# Designing a minibinder for an Mth938-like domain-containing protein

The target is an Mth938-like domain-containing protein from Alphaproteobacteria.

Target sequence: MDMTPLIPAGRQIVESYGHRRFRVSGTLHEGSVLVFPDRTLAWPVAEAAGANPENLLTVSEAGRAGAIELLLLGCGLKMTLVPSSLRAALREAGVVIEPMDTGAACRTYNVLMAEGRRVAAALVAVE

Starting binder: GPDDEGENVITPEELRQAREFFRELIPEIPDPEKAIAFLAAMGVRDPESAEARYRAAARLLEQ

Structure prediction before any mutation:
């Protein structure tokens, strides 16, 4: 099954990060964000340990809809552990989660998005 | 711009170079450990993040 879906016009690309902000496709976002192929949402999570199935529900919904298959978790300055319960909840929605530092997540998201892959990013803000 | 002053900017040129790397180079590296080390050298400083980035790319590139 190759069927990587085409992304609608207006694909989200992370242009910069730092000072607790992200610039995504020309729009400045304060604090942590969820970046989907077609939109960026505020994410009320100050640190990676706060990620849970409830505050990632929009990611699970996107997974069940077939819109994404991979979530990059930008954990802040360094990677942190993803609890097995969160990994299992996302897998139930067809989403694999890969943790990494926030900078790596921004860059990897951009490459995969530019390649037309079904990817989202949950990005913890950094200084 | 002034809003980006002092931030980590991801330039269009960096993105273009990273895309070429992902398309042309990483699939030709047969050893996952060498691919991870190469990603670390390309600016992913945390080795665990480099491994995660490699696995994310490999998963999608091998579909």
């Amino acid at each position: 099954m190759d069927m990587t879906p085409l992304i609608p016009a207006g694909r989200q690309i992370v242009e910069s990060y730092g000072h607790r902000r992200f610039r995504v496709s020309g729009t400045l976002h304060e604090g942590s964000v969820l970046v989907f192929p077609d939109r960026t949402l505020a994410w009320p999570v100050a640190e990676a340990a706060g990620a849970n199935p409830e505050n990632l529900l929009t990611v699970s919904e996107a997974g069940r809809a077939g819109a994404i298959e991979l979530l990059l978790l930008g954990c802040g300055l360094k990677m942190t552990l993803v609890p097995s319960s969160l990994r299992a909840a996302l897998r139930e929605a067809g989403v694999v989660i890969e943790p990494m530092d926030t900078g790596a997540a921004c860059r990897t998201y951009n490459v995969l998005m530019a390649e037309g892959r079904r990817v989202a990013a949950a990005l913890v803000a950094v200084e | 711009g002034p809003d980006d002053e002092g931030e980590n900017v991801i330039t269009p040129e960096e993105l273009r170079q990273a895309r070429e790397f992902f398309r042309e180079l990483i699939p030709e590296i047969p050893d996952p450990e060498k691919a991870i080390a190469f990603l670390a050298a390309m600016g992913v400083r945390d080795p665990e993040s480099a491994e995660a980035r490699y696995r994310a790319a490999a998963r999608l590139l091998e579909q």

All structures and binding effects here are computed, not measured, and could be mistaken.

## N8H+V44S

Binder N8 pairs its backbone with target Y17, also packing against it and hydrogen-bonding to its backbone. Loop residue V44 rests on target A104. Is N8H+V44S predicted to raise, lower or preserve binding?

It raises predicted binding and becomes the baseline. H8 keeps the pairing and packing, while S44 hydrogen-bonds to target D101. A hydroxyl plausibly suits this acidic neighbor better than valine does, though neither change is tested alone.

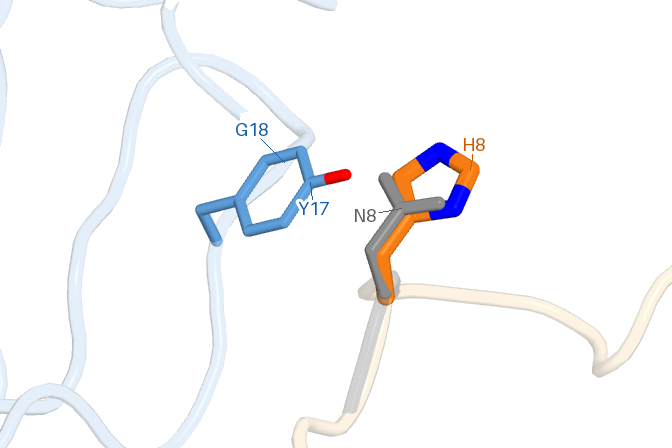
N8H is shown near target Y17 and G18, with the old side chain gray, the new one orange and target residues blue. Here and below, any dashes link polar atoms that lie close in one sampled model; a bond that most other predictions lack is treated as absent in the text.

## A18M+L39W

A18, in the binder's first helix, grazes target V111. L39, in the second, sits against target T108 and V111. Does A18M+L39W make the modelled association less stable?

Yes, it becomes less stable. M18 still only grazes V111, and W39 lies against target E98, M100 and T108. The binder shifts, and its R23 loses a salt bridge to target E115. The bulky ring may force that rearrangement.

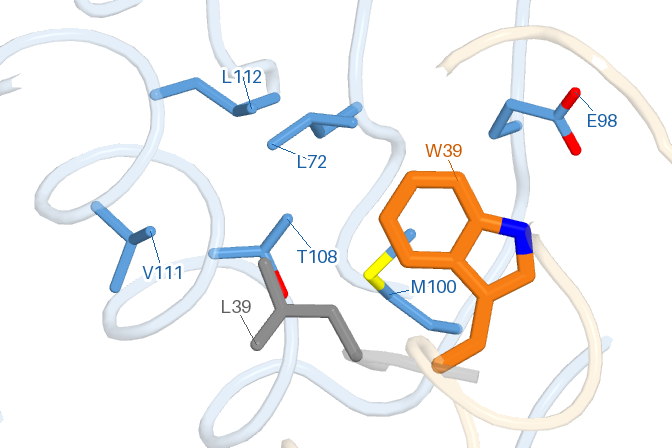
L39W is shown with target E98, M100, T108 and V111.

## V9L+F22D

V9, on the binder's strand, brushes target E15 and S16. First-helix F22 lies against target V111, L112 and E115. What is the verdict on V9L+F22D?

Very unfavorable: predicted binding is far weaker, and no reliable pose emerges. Aspartate would put a negative charge against hydrophobic residues and beside E115, making F22D the likelier cause, although V9L may contribute.

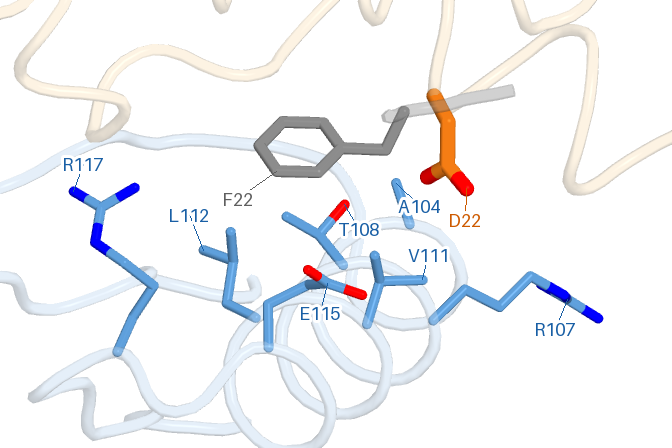
F22D is overlaid on the baseline pose near target V111, L112 and E115.

## R53N+L60V

In the baseline's third helix, R53 touches target M100 and L60 has no lasting contact. What would you expect from R53N+L60V?

Expect roughly unchanged binding, so the baseline stays. Neither new residue holds a contact, while binder L15 now meets target L6 and binder I36 meets target E98. These third-helix positions appear to contribute little.

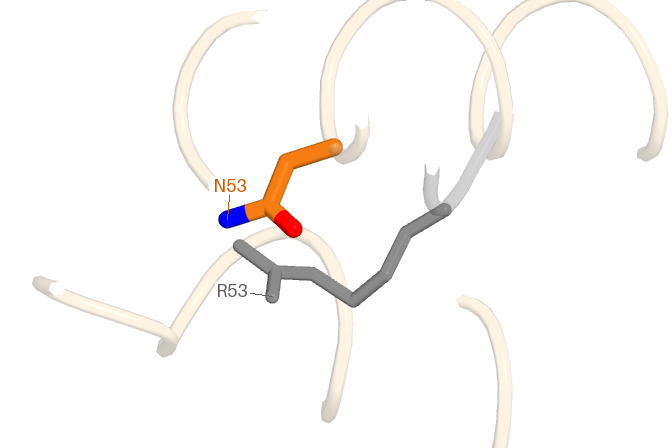
R53N is shown with the old binder overlaid on the new pose and no target residue close enough to draw.

## R23P+L39H

The binder's first-helix R23 leans on target E115 and forms a salt bridge with it, while L39 contacts target T108 and V111. Would R23P+L39H be a predicted upgrade?

No, it is a large downgrade, with no dependable pose. Proline removes the positive charge and can disrupt a helix, and histidine brings a polar ring to a largely nonpolar contact. Either could be responsible.

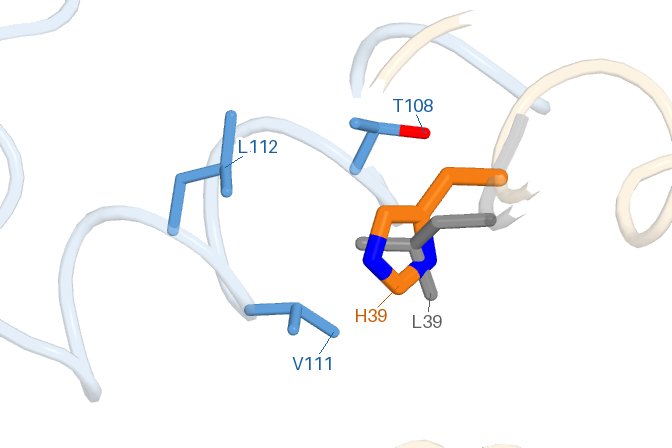
L39H is shown with target T108, V111 and L112.

## R23G+D46E

Binder R23 forms its salt bridge with target E115, and loop residue D46 forms one with target K78. Does R23G+D46E raise, lower or preserve predicted binding?

It lowers it, and the binder's placement becomes uncertain. Glycine cannot pair with E115 and tends to loosen helices, whereas glutamate keeps the charge at position 46 but adds length. Losing the arginine is a plausible cause, though it is not isolated.

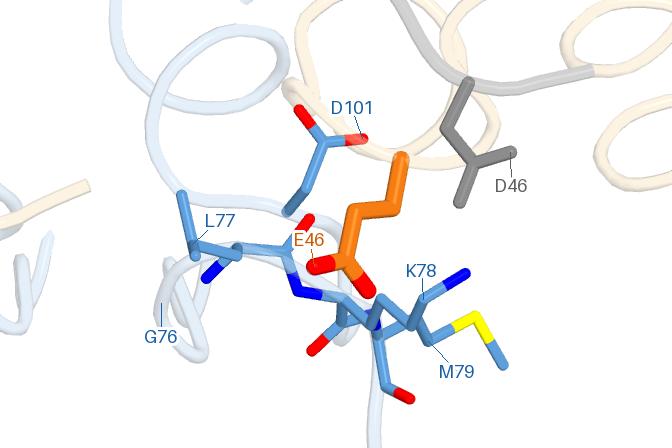
D46E is overlaid on the baseline pose near target L77, K78, M79 and D101.

## P12A

P12, at the start of the binder's first helix, makes no sustained contact with the target. Does P12A destabilize the predicted complex?

No, stability is about the same, and the change is not kept. A12 makes no sustained contact either, which probably explains the indifference. Elsewhere, binder R53 gains a hydrogen bond to the backbone of target P99, without evident benefit.

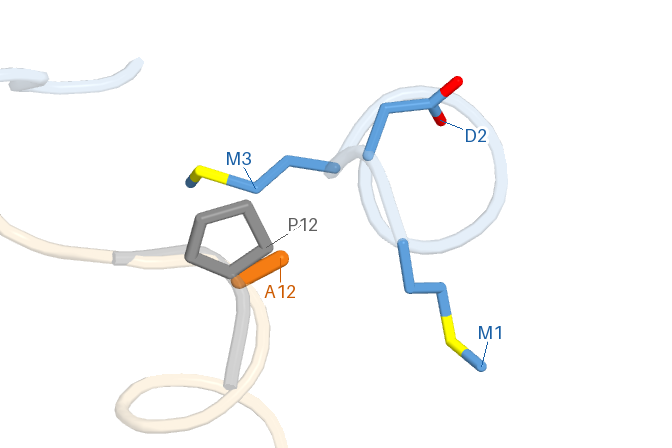
P12A is shown with target M1, D2 and M3.

## E33Y

E33, in the binder's second helix, sits near the similarly charged target E98. How does E33Y fare?

Very unfavorably, with far weaker predicted binding and no trustworthy pose. Removing a repulsion might seem helpful, and the contacts do not explain the loss. One possibility is that a large aromatic ring does not fit here.

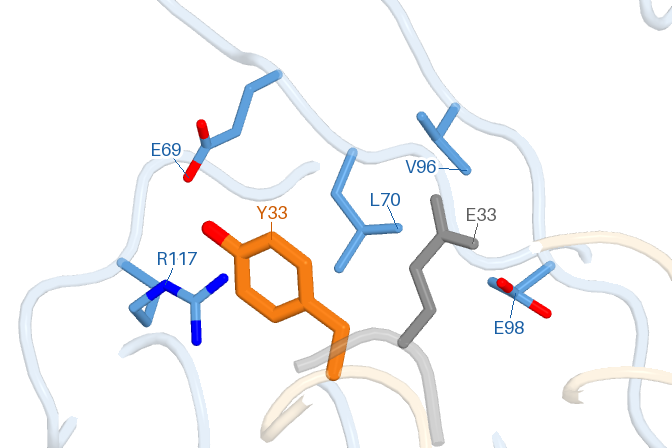
E33Y is overlaid on the baseline pose near target L70, V96, E98 and R117.

## R45D

Binder loop residue R45 holds its positive charge close to target R107, which is also positive. What would you expect if R45D were applied?

Expect much stronger binding, and this design becomes the baseline. D45 forms a salt bridge with R107, a hydrogen bond to target Y17 and a backbone hydrogen bond to target D101. Turning repulsion into attraction probably outweighs the cost of sitting near D101's negative charge.

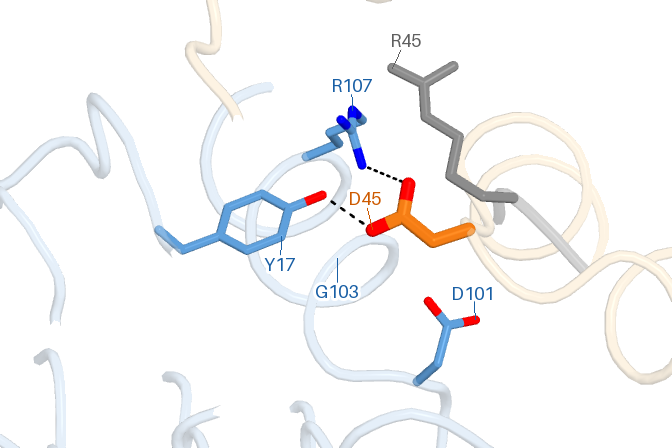
R45D is shown with target Y17, D101, G103 and R107.

## L39F

Binder L39 still nestles against target T108 and V111. Suppose L39F were swapped in: would predicted binding get an upgrade?

No, it takes a steep downgrade, and no convincing pose is found. This change stands alone, so being hydrophobic is evidently not enough here. Together with the tryptophan and histidine designs, it suggests that leucine's branched shape fits better than a flat ring.

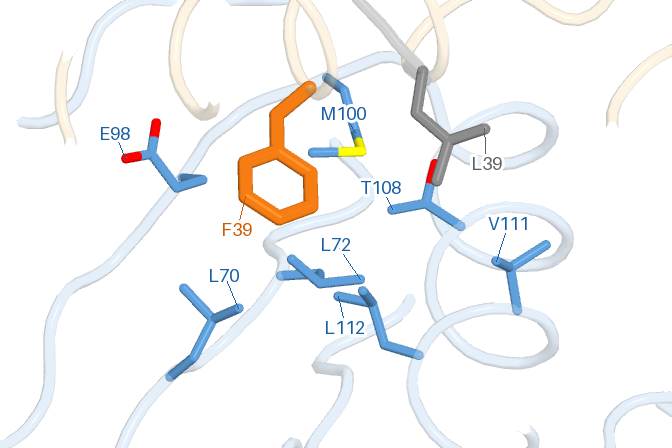
L39F is overlaid on the baseline pose near target M100, T108, V111 and L112.

## A40K+D45E

The binder's second-helix A40 touches target M100, and D45 engages target Y17, D101 and R107. Does A40K+D45E raise, lower or preserve modelled binding?

It lowers it sharply, leaving the pose unresolved. Lysine puts a long, charged side chain where a methyl group meets methionine. Glutamate keeps its charge but may overreach aspartate's partners. The two effects cannot be separated.

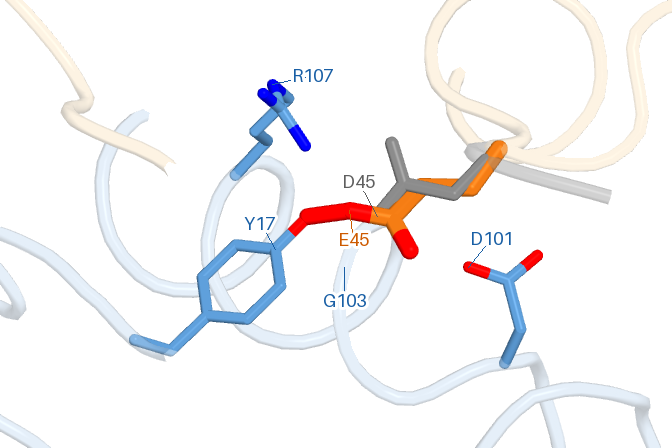
D45E is shown with target Y17, D101, G103 and R107.

## E28R+G43L

The binder's first-helix E28 has no regular target contact. G43, ending the second helix, hydrogen-bonds through its backbone to target R107. Does E28R+G43L make the predicted association less stable?

No, it becomes more stable, and this is the new baseline. L43 keeps the hydrogen bond and adds packing against R107, while R28 stays unengaged. Binder I10 and E33 gain contact with target V14 and V96 respectively, and binder L39 loses target T108. Leucine covering arginine's nonpolar stretch is the likelier source of the gain, though E28R could contribute.

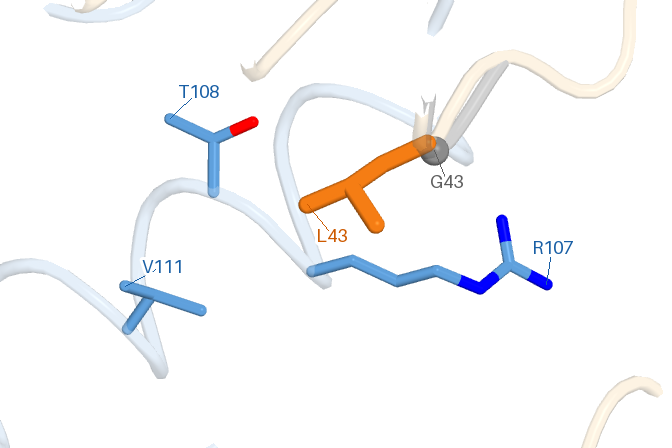
G43L is shown with target R107, T108 and V111.

## P12A

In this baseline too, binder P12 lacks a stable target contact. What is the verdict on P12A here?

Neutral: predicted binding is essentially unchanged, and proline stays. Alanine again finds no steady partner, supporting the idea that this position lies outside the working interface.

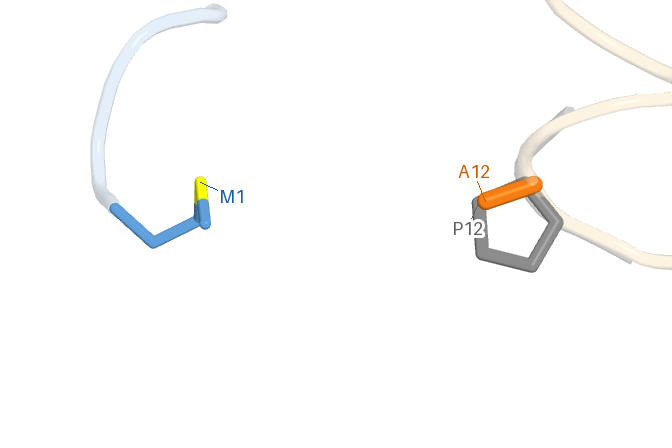
P12A is shown with target M1.

## I36D+S44H

The binder's second-helix I36 rests against target L112, and S44 hydrogen-bonds to target D101. What should we expect from I36D+S44H?

Expect far weaker binding, with no credible pose. Aspartate would press a charge against leucine, and histidine may be too large for serine's place in the loop. Either change, or both, could account for the loss.

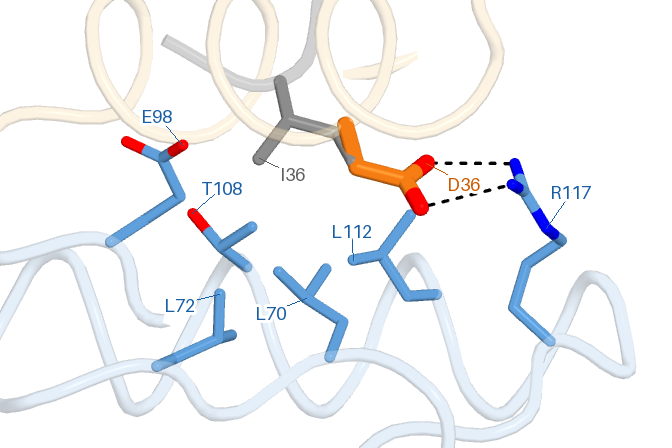
I36D is shown with target L70, L72, E98 and L112.

## H8Y+S44I

Binder H8 pairs with target Y17 through the backbone and packs against it, while S44 bonds to target D101. Would H8Y+S44I be an upgrade for predicted binding?

No, it is a major downgrade. Y8 keeps the Y17 contacts, but I44 only skims target D101 and A104, and binder L43 loses its hydrogen bond to target R107. New packing from binder I36 and L39 does not compensate. The lost bonds point to S44I, consistent with a preference for a small polar residue, although H8Y is not ruled out.

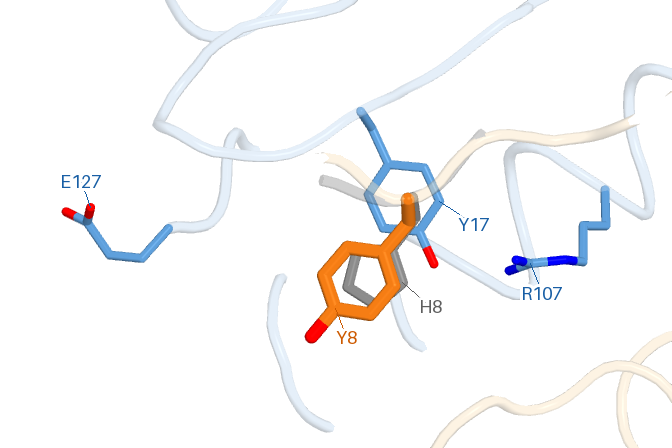
H8Y is shown with target Y17, R107 and E127.

## P32L

P32, in the binder's second helix, has no persistent target contact. Does P32L raise, lower or preserve predicted binding?

It preserves it, and the baseline stands. L32 reaches target R117, but this contact probably lies too near the edge of the interface to add much.

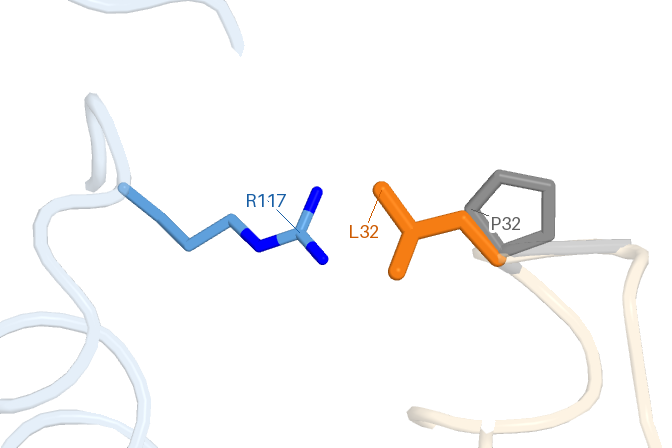
P32L is shown with target R117.

## P32L+E33S

Binder P32 is unengaged, while E33 touches target V96 and lies near the negative charge of target E98. Does P32L+E33S make the computed association less stable?

No, stability is about the same, and neither change is kept. L32 again meets target R117, and S33 hydrogen-bonds to E98. Since P32L alone is neutral, serine seems tolerated where tyrosine was not, its new bond perhaps offsetting the lost V96 contact.

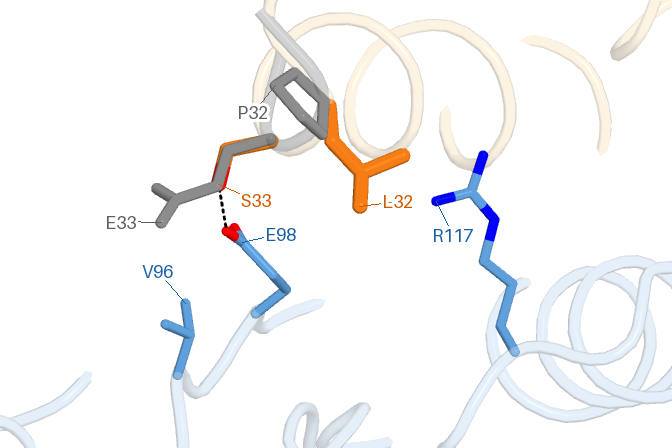
P32L+E33S is shown with target V96, E98 and R117.

## What this target wants

The best design carries N8H+E28R+G43L+S44+D45, where the last two come from V44S+R45D. It has a confidently modelled interface and far better predicted binding than the start.

Final binder: GPDDEGEHVITPEELRQAREFFRELIPRIPDPEKAIAFLAAMLSDDPESAEARYRAAARLLEQ

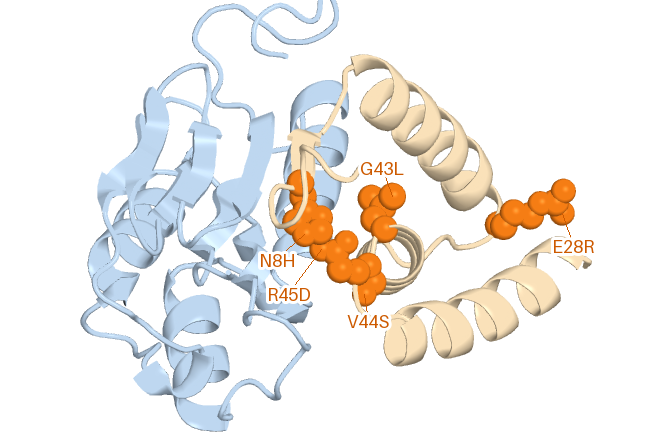
The final complex shows the target in pale blue, the binder in pale orange and side chains that differ from the start as orange spheres.

The predictions favor a binder strand whose H8 and I10 pair through the backbone with target Y17 and E15. Beside it, binder L15, F22, I36, L39 and A40 form a nonpolar face over target V111, L112 and M100. Binder R19 and R23 supply positive partners for target E115. Several of these roles are inferred only from contacts or paired changes.

The clearest predicted gain comes from aspartate at binder position 45, opposite target R107. Around it, the models favor leucine at 43 against R107, a small hydrogen-bonding serine at 44 for target D101, and aspartate at 46 for target K78.

The predictions argue against a positive charge at binder position 45 and rings at 33 or 39. Less certainly, they disfavor charges at 22, 36 or 40, bulk at 44, a longer acid at 45, and glycine or proline at 23. The changes tried at 12, 32, 53 and 60 make little predicted difference.